# Reading a nanobody interface with a DUF167 protein

The starting design is a 118-residue nanobody that sits against a helical stretch near the C-terminus of its target, a DUF167 domain-containing protein from Thermithiobacillus. All structures and outcomes here are computed predictions rather than measurements, and real binding may differ.

Target sequence: MSQAAPAPYRWVAGDLILSVHVQPGAKRTQVAGLHAGAVKIRLQARPVEGAANAALIAFLAEQFGLPRKAVQILQGESSREKRLRLRTPAPERVAAVLQSWVLQA

Starting design: EVQLQESGGGLVQAGGSLRLSCAASGSTFSRYSVGWYRQAPGKQREVVAVILGDGIPFYVDSVKGRFTISRDNAKNTVYLQMNSLKPEDTAVYYCNVADLRVLRVIEWGKGTLVTVSS

Backbone model:
């Protein structure tokens, strides 16, 4: 395959599907580039499943200007590798967030 | 690979206008995002405007209505039209090219100085 790797995100009918790799137990929540094609996110949360998932949902909701209920884990609730659905984020907000993450990485 | 060169900086009186250019060489960048950033003395670099490969622009509030980002894919060039300039717009302006599919900056430009006198 000579084509570029697929993006860690895609649009599906106005929703954003995002692939992440989470690292709980960090002092501050921050995006740290990619890990195996997923957005690597260091989370300020205890390294237990419920706390990490809640922190991830809160972080993404804040970043994309969404209520927490609009952020849903589709796959990987018990895994560091997760796929999430963000319901109807504004496209210009998505552009700003992704550009900000590029600079942090 | 991609190399970037900013141009169009200079000294201008408050209320004036400048047009910055960010020209890419080596390969086409029409599918990448292009961002303009600025850094004033003693301050951190901040985003000014971004234009995505699909043409969606983003502006920070402090420049909205005054600055316009545009791209000419035939020339591999992105422009920043800066109108109604204020002394607080004084900074070195940098462009970058990024691939949002892999969340990486491809290249930064070297910067062009804009000085707005009162």
């Amino acid at each position: 395959m000579s084509q570029a790797a697929p993006a860690p995100y895609r649009w599906v009918a106005g929703d954003l599907i995002l692939s992440v790799h989470v690292q709980p137990g960090a002092k501050r929540t921050q995006v740290a580039g990619l890990h195996a094609g997923a957005v690597k996110i260091r989370l300020q949360a205890r390294p237990v499943e419920g706390a990490a998932n809640a922190a991830l949902i809160a972080f993404l909701a804040e970043q994309f200007g969404l209520p927490r209920k609009a952020v849903q884990i589709l796959q990987g609730e018990s895994s560091r590798e997760k796929r999430l659905r963000l319901r109807t984020p504004a496209p210009e907000r998505v552009a700003a967030v992704l550009q900000s993450w590029v600079l942090q990485a | 690979e991609v190399q970037l060169q900013e141009s169009g900086g200079g000294l201008v009186q408050a209320g004036g206008s400048l047009r910055l250019s960010c020209a890419a060489s080596g390969s086409t960048f029409s599918r990448y995002s292009v961002g303009w950033y600025r850094q004033a003395p003693g301050k951190q670099r901040e985003v000014v405007a971004v234009i995505l490969g699909d043409g969606i622009p983003f502006y920070v509030d402090s420049v909205k209505g005054r600055f316009t980002i545009s791209r000419d894919n035939a020339k591999n060039t992105v422009y920043l039209q800066m109108n109604s300039l204020k002394p607080e717009d004084t900074a070195v302006y940098y462009c970058n090219v990024a691939d949002l599919r892999v969340l990486r900056v491809i290249e930064w430009g070297k910067g062009t100085l804009v000085t707005v006198s009162s």

Numbering runs sequentially along each chain, without an antibody scheme. In the binder, S33 of CDR1 and framework Y37 hydrogen-bond to target Q99, while V50, L52 and F58 of CDR2 rest on target Q99, A95 and A96, respectively. Framework Y37 and W108 cover target L103.

In CDR3, L100 meets target L98, R101 meets target A7, and V105 meets target V102. Binder L103 nestles among target P8, L34, V39 and V102. Both chains have a V102 and an L103, so target residues are always marked as such.

## Step 1: P57Q and L100F

Problem: What happens when CDR2 takes P57Q and CDR3 takes L100F?

Solution: The modelled interface improves, and this design becomes the incumbent. Where L100 rests only on target L98, F100 spans target Y9, L98, Q99 and V102, and binder L103 gains target G33. Q57 grazes target E92, whereas proline has no steady partner. The broader ring plausibly fills space that leucine leaves open, though neither change is tested alone.

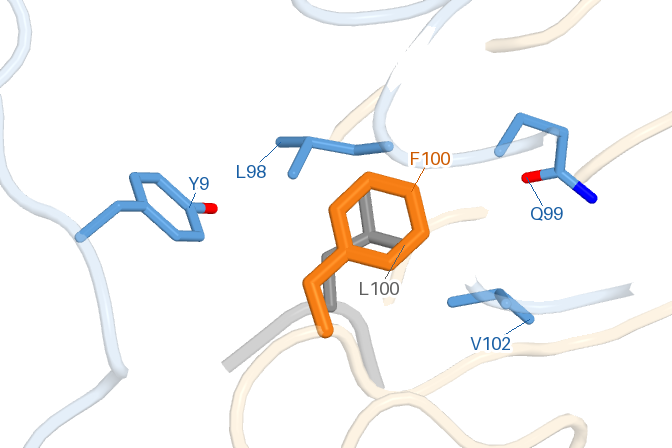
L100F beside target Y9, L98, Q99 and V102, with the old side chain gray, the new one orange and target residues blue. Dashes in these pictures mark polar contacts in a single prediction; only those that persist from model to model count as bonds in the text.

## Step 2: N96G and F100D

Problem: How does CDR3 respond to N96G with F100D?

Solution: The modelled interface deteriorates sharply, and the incumbent stays. No reliable pose emerges. Aspartate would put a charge into the largely nonpolar patch that F100 covers, while glycine removes a side chain lying near target Q99 and L103. Either could contribute.

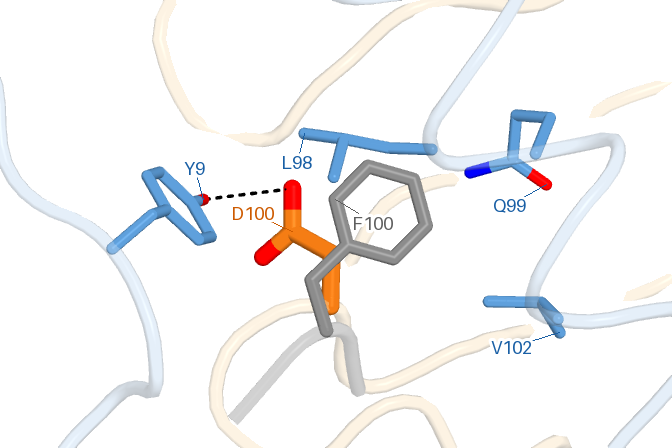
F100D with target Y9, L98, Q99 and V102.

## Step 3: V50T, L103K and R104Q

Problem: What follows from V50T in CDR2 plus L103K and R104Q in CDR3?

Solution: A large deterioration follows, so none is kept. The binder can no longer be placed with confidence. In the incumbent, V50 leans on target Q99, R104 brushes target V102, and L103 sits against target G33, L34 and V39. Burying lysine's charge in that last site is a likely cost.

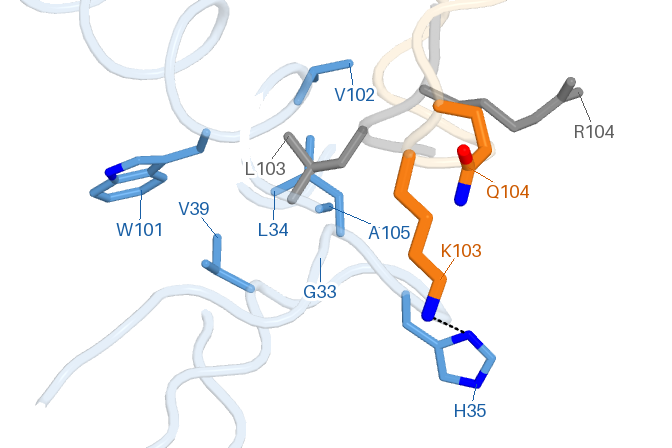
L103K and R104Q with target G33, L34, V39, W101 and V102.

## Step 4: D54F and R101I

Problem: D54F and R101I trade charges for hydrophobic groups. What is the effect?

Solution: The modelled interface deteriorates severely, and both are dropped. D54 in CDR2 has no steady target partner, while R101 in CDR3 lies on target A7. The variant has no dependable pose, so contacts cannot tell us which change matters.

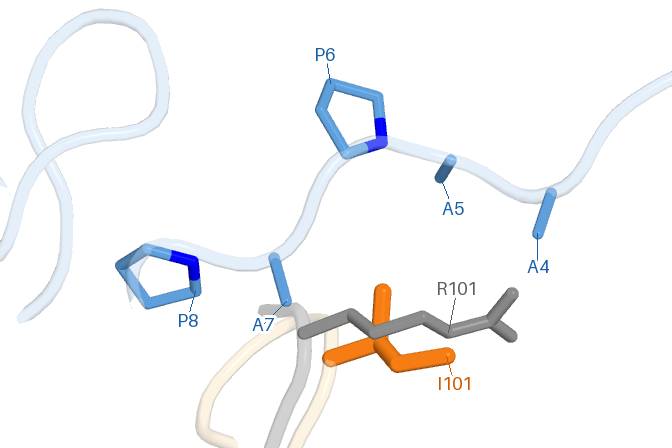
R101I beside target A4, A5, P6, A7 and P8.

## Step 5: L52I and L103I

Problem: What does shifting the side-chain branch do in L52I and L103I?

Solution: The modelled interface deteriorates, and the leucines stay. In CDR2, close packing on target A95 fades to a light touch. In CDR3, I103 keeps target L34 but exchanges target G33 and V39 for target P8, W101 and V102, while binder V102 settles onto target L34. Since hydrophobicity hardly differs, shape probably matters at one or both sites.

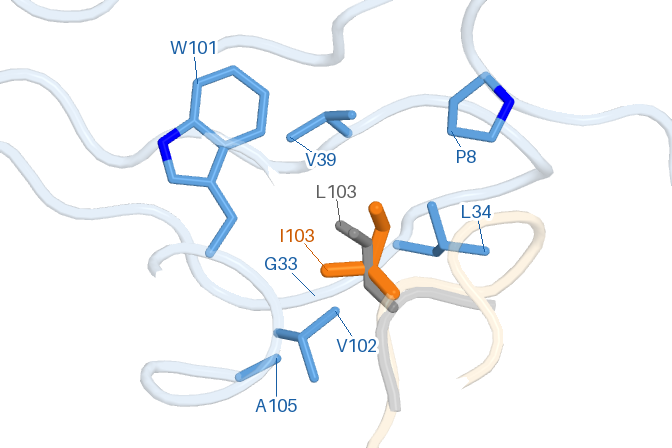
L103I among target P8, G33, L34, V39, W101 and V102.

## Step 6: F58L and L103G

Problem: How does the design fare with the smaller residues of F58L and L103G?

Solution: It deteriorates greatly, leaving the incumbent in place. The pose becomes uncertain. Leucine replaces the ring over target A96, and glycine offers no side chain to target G33, L34 and V39. Emptying that hydrophobic site, and perhaps loosening CDR3, seems the likelier cause.

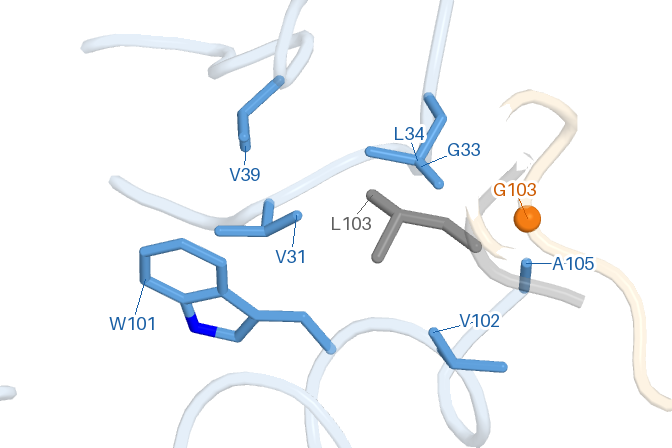
L103G with target V31, G33, L34, V39, W101 and V102.

## Step 7: F100L and V102R

Problem: What if CDR3 returns to leucine through F100L and also takes V102R?

Solution: The modelled interface improves, giving a new incumbent with Q57, L100 and R102. L100 keeps only target L98 of the ring's partners. R102 skims target L34, as valine does, and also reaches toward target S2. These contacts do not explain the gain, although arginine may suit an exposed edge better than valine.

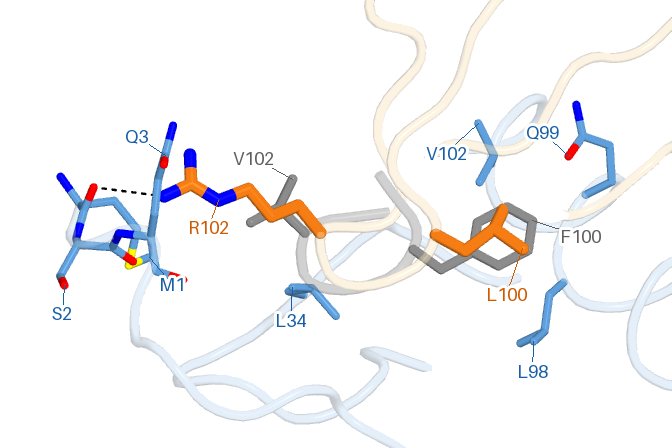
F100L and V102R with target S2, L34, L98, Q99 and V102.

## Step 8: F58W and R102V

Problem: Where do F58W in CDR2 and R102V in CDR3 lead?

Solution: They lead to a poorer modelled interface and are set aside. W58 rests on target A96 as phenylalanine does, and V102 grazes target P8 and L34 instead of target S2 and L34. R101 loses target A7. The decline comes even though L100 gains a backbone hydrogen bond to target Y9 and packing on target Q99, and binder L103 gains target L98. Extra contacts need not mean a better design.

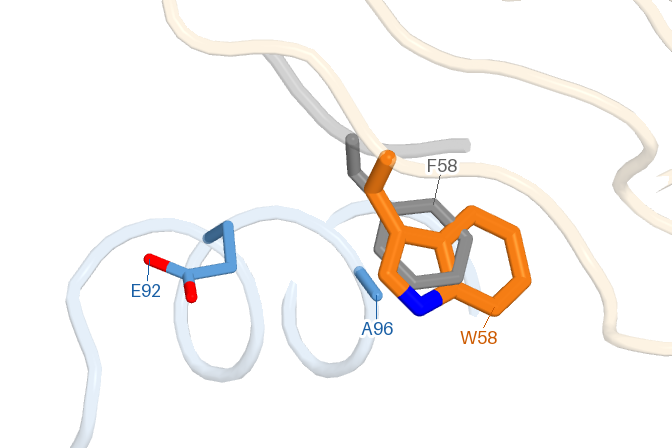
F58W beside target E92 and A96.

## Step 9: N96M, L103T and R104Y

Problem: What comes of combining N96M, L103T and R104Y within CDR3?

Solution: The modelled interface deteriorates steeply, and the incumbent holds. No trustworthy pose remains. Methionine cannot reproduce the hydrogen bond that N96 now makes to target Q99, and threonine is shorter and more polar than the leucine against target L34, V39 and V102. Both are plausible costs, while R104 has only a glancing contact with target V102 to lose.

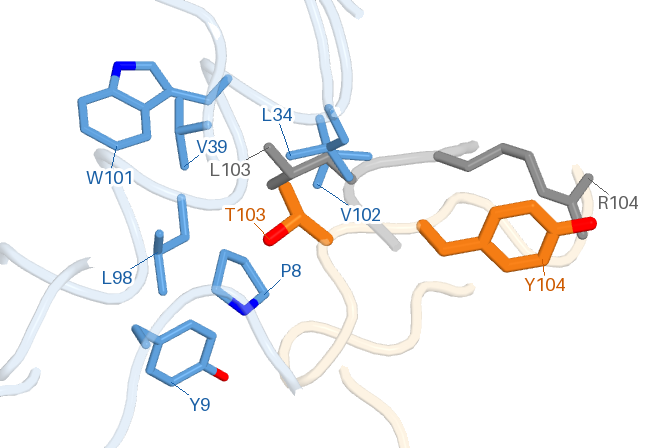
L103T and R104Y with target P8, L34, V39, W101 and V102.

## Step 10: L52W and R102L

Problem: How do L52W in CDR2 and R102L in CDR3 compare with the incumbent?

Solution: The modelled interface is far worse, and neither is retained. W52 still lies on target A95, while L102 keeps arginine's faint contact with target L34 but not with target S2. Such small differences leave the size of the decline unexplained.

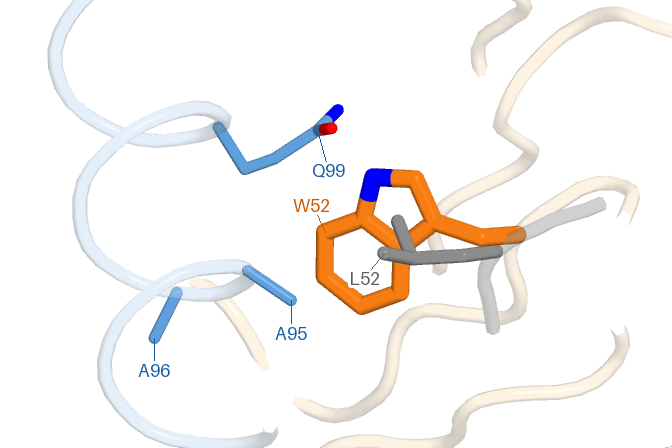
L52W beside target A95, A96 and Q99.

## Step 11: S33P and L100I

Problem: What should we expect from S33P in CDR1 with L100I in CDR3?

Solution: The modelled interface deteriorates markedly, so both are discarded. Proline lacks serine's hydroxyl, and the hydrogen bond to target Q99 gives way to a marginal contact. I100 keeps target L98 and adds target Y9. The lost bond, or proline's constraint on the backbone, is the more natural suspect.

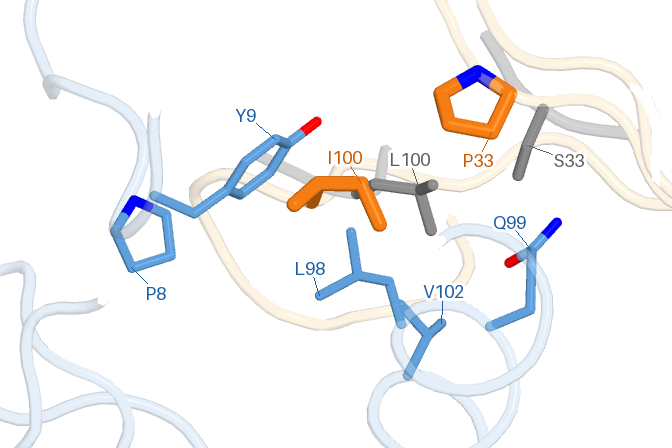
L100I and S33P with target P8, Y9, L98, Q99 and V102.

## Step 12: L52F and F58L

Problem: L52F and F58L move an aromatic ring within CDR2. What results?

Solution: The modelled interface holds about level, and the incumbent stays. F52 keeps target A95 and adds target Q99, while L58 still covers target A96. L100 also gains target Q99, but N96 loses its hydrogen bond to that residue. Gains and losses may cancel.

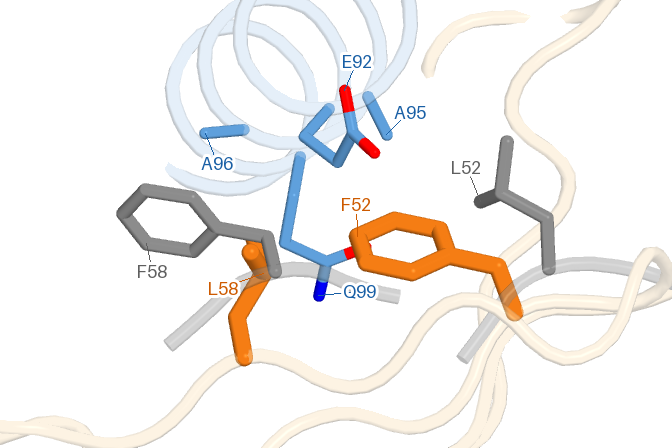
F58L and L52F with target E92, A95, A96 and Q99.

## Step 13: V50N and F58L

Problem: What if F58L is paired with V50N, also in CDR2?

Solution: The modelled interface is essentially no better or worse, and the pair is not adopted. N50 lies against target Q99 as valine does, and L58 extends from target A96 to target E92 and A95. Binder L100 gains target Q99 and binder L103 gains target W101. Against that, I56 leaves target P91, V105 leaves target V102, and N96 loses its bond to target Q99. Leucine's tolerance at 58 in two settings points toward L103G as the trouble in step 6.

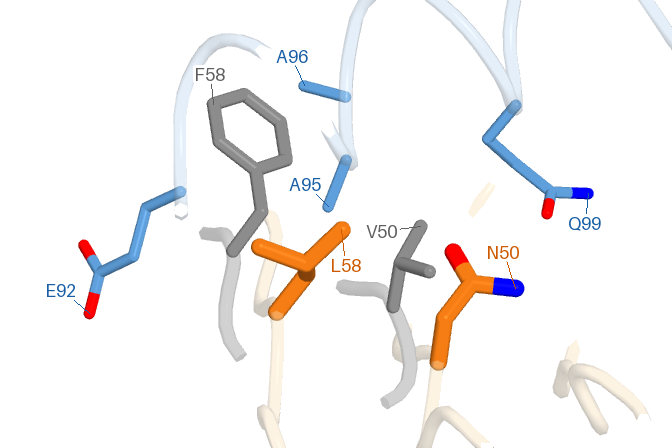
F58L and V50N with target E92, A95, A96 and Q99.

## Step 14: L52T, I56T and D99S

Problem: How do the small hydroxyl side chains of L52T, I56T and D99S perform?

Solution: The modelled interface improves, and all three enter the incumbent. In CDR2, T52 and T56 preserve the packing on target A95 and P91. In CDR3, S99 brushes target V102 where aspartate has no steady contact, and binder L103 loses its packing on that residue. Less exposed hydrophobic surface, or removal of a charge near the interface, might help, but the contacts do not settle it.

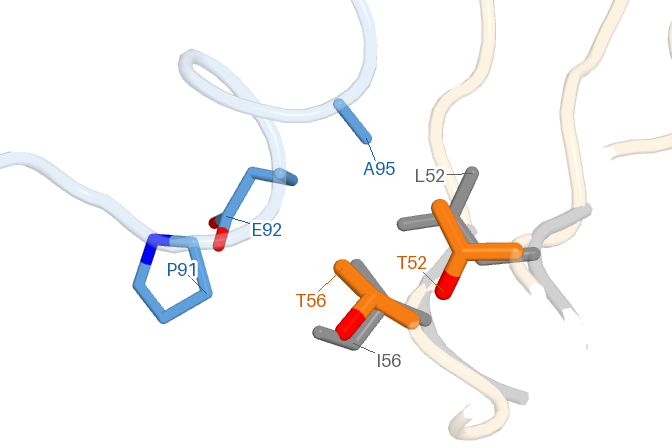
I56T and L52T with target P91, E92 and A95.

## Step 15: R31T, F58W and V105L

Problem: What happens with one change in each CDR: R31T, F58W and V105L?

Solution: The modelled interface deteriorates heavily, and none carries forward. Position 31 has no steady contact either way. Position 58 moves from target A96 to target V102, while position 105 leaves target V102 to hover by target E92, A95 and A96. L100 loses target Y9, and W108 loses target L103. This exchange of partners suggests that the whole binder has reoriented.

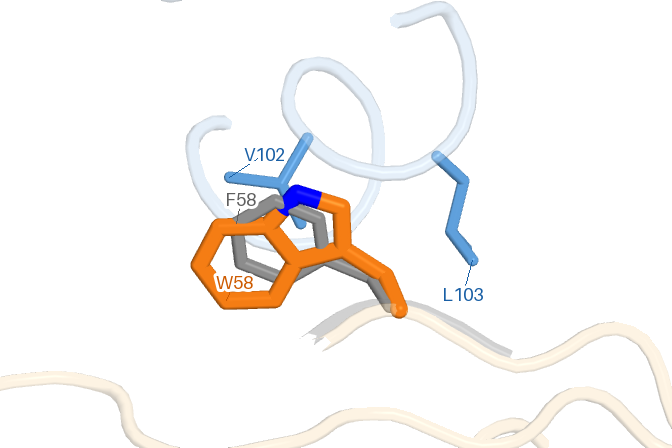
F58W with target V102 and L103, the old binder laid onto the new pose.

## Step 16: T52L and Q57P

Problem: What does restoring two starting CDR2 residues, through T52L and Q57P, do?

Solution: It brings a large deterioration, so T52 and Q57 remain. Position 52 still rests on target A95, position 57 still grazes target E92, and Y37 gains packing on target Q99. The contacts offer no explanation, though an effect on loop shape is possible.

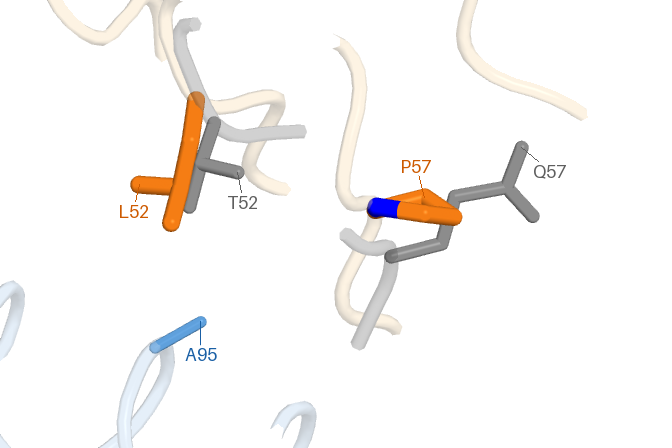
T52L and Q57P with target A95.

## Step 17: L100F and R104L

Problem: How does the incumbent take L100F and R104L in CDR3?

Solution: The modelled interface improves, and both are kept. F100 adds target Q99 and V102 to leucine's contacts with target Y9 and L98, and binder L103 gains target G33 and V102. L104, like arginine, only skims target V102. The echo of step 1 suggests that the ring helps, although step 7 shows that a design can improve while giving it up.

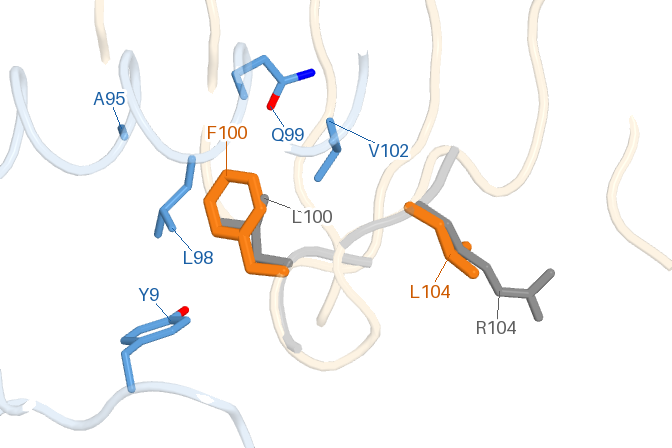
L100F and R104L with target Y9, A95, L98, Q99 and V102.

## What this target wants from a binder

The best design comes from step 17 and carries L52T, I56T, P57Q, D99S, L100F, V102R and R104L. Its interface is confidently predicted and greatly improved over the start.

Final design: EVQLQESGGGLVQAGGSLRLSCAASGSTFSRYSVGWYRQAPGKQREVVAVITGDGTQFYVDSVKGRFTISRDNAKNTVYLQMNSLKPEDTAVYYCNVASFRRLLVIEWGKGTLVTVSS

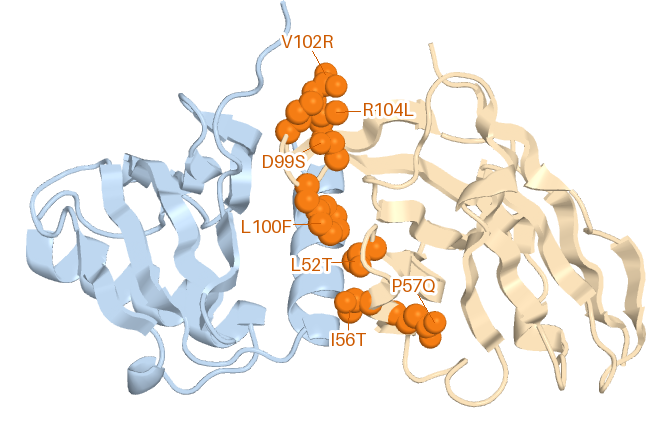
The final complex, with the target pale blue, the binder pale orange and side chains that differ from the start as orange spheres.

Because changes always come in groups, preferences at single positions are inferences. The predictions favor a hydrophobic CDR3 core, with F100 across target Y9, L98, Q99 and V102, and binder L103 against target G33, L34, V39, W101 and V102. Leucine also serves at 100, but every design that replaces it at 103 fares worse. A98 and V105 cover target V102, while Y37 and W108 cover target L103.

They also favor polar partners for target Q99, which takes hydrogen bonds from S33, Y37 and N96, with V50 alongside. R101 lies along target A4 and A7 and bonds to the backbone of target A5. CDR2 does well with threonine at 52 and 56, the latter against target P91 and E92, glutamine at 57, and phenylalanine or leucine at 58 over target A96.

The predictions argue against designs with aspartate at 100, a charged, polar or absent side chain at 103, tryptophan at 52 or 58, proline at 33, or isoleucine in place of R101.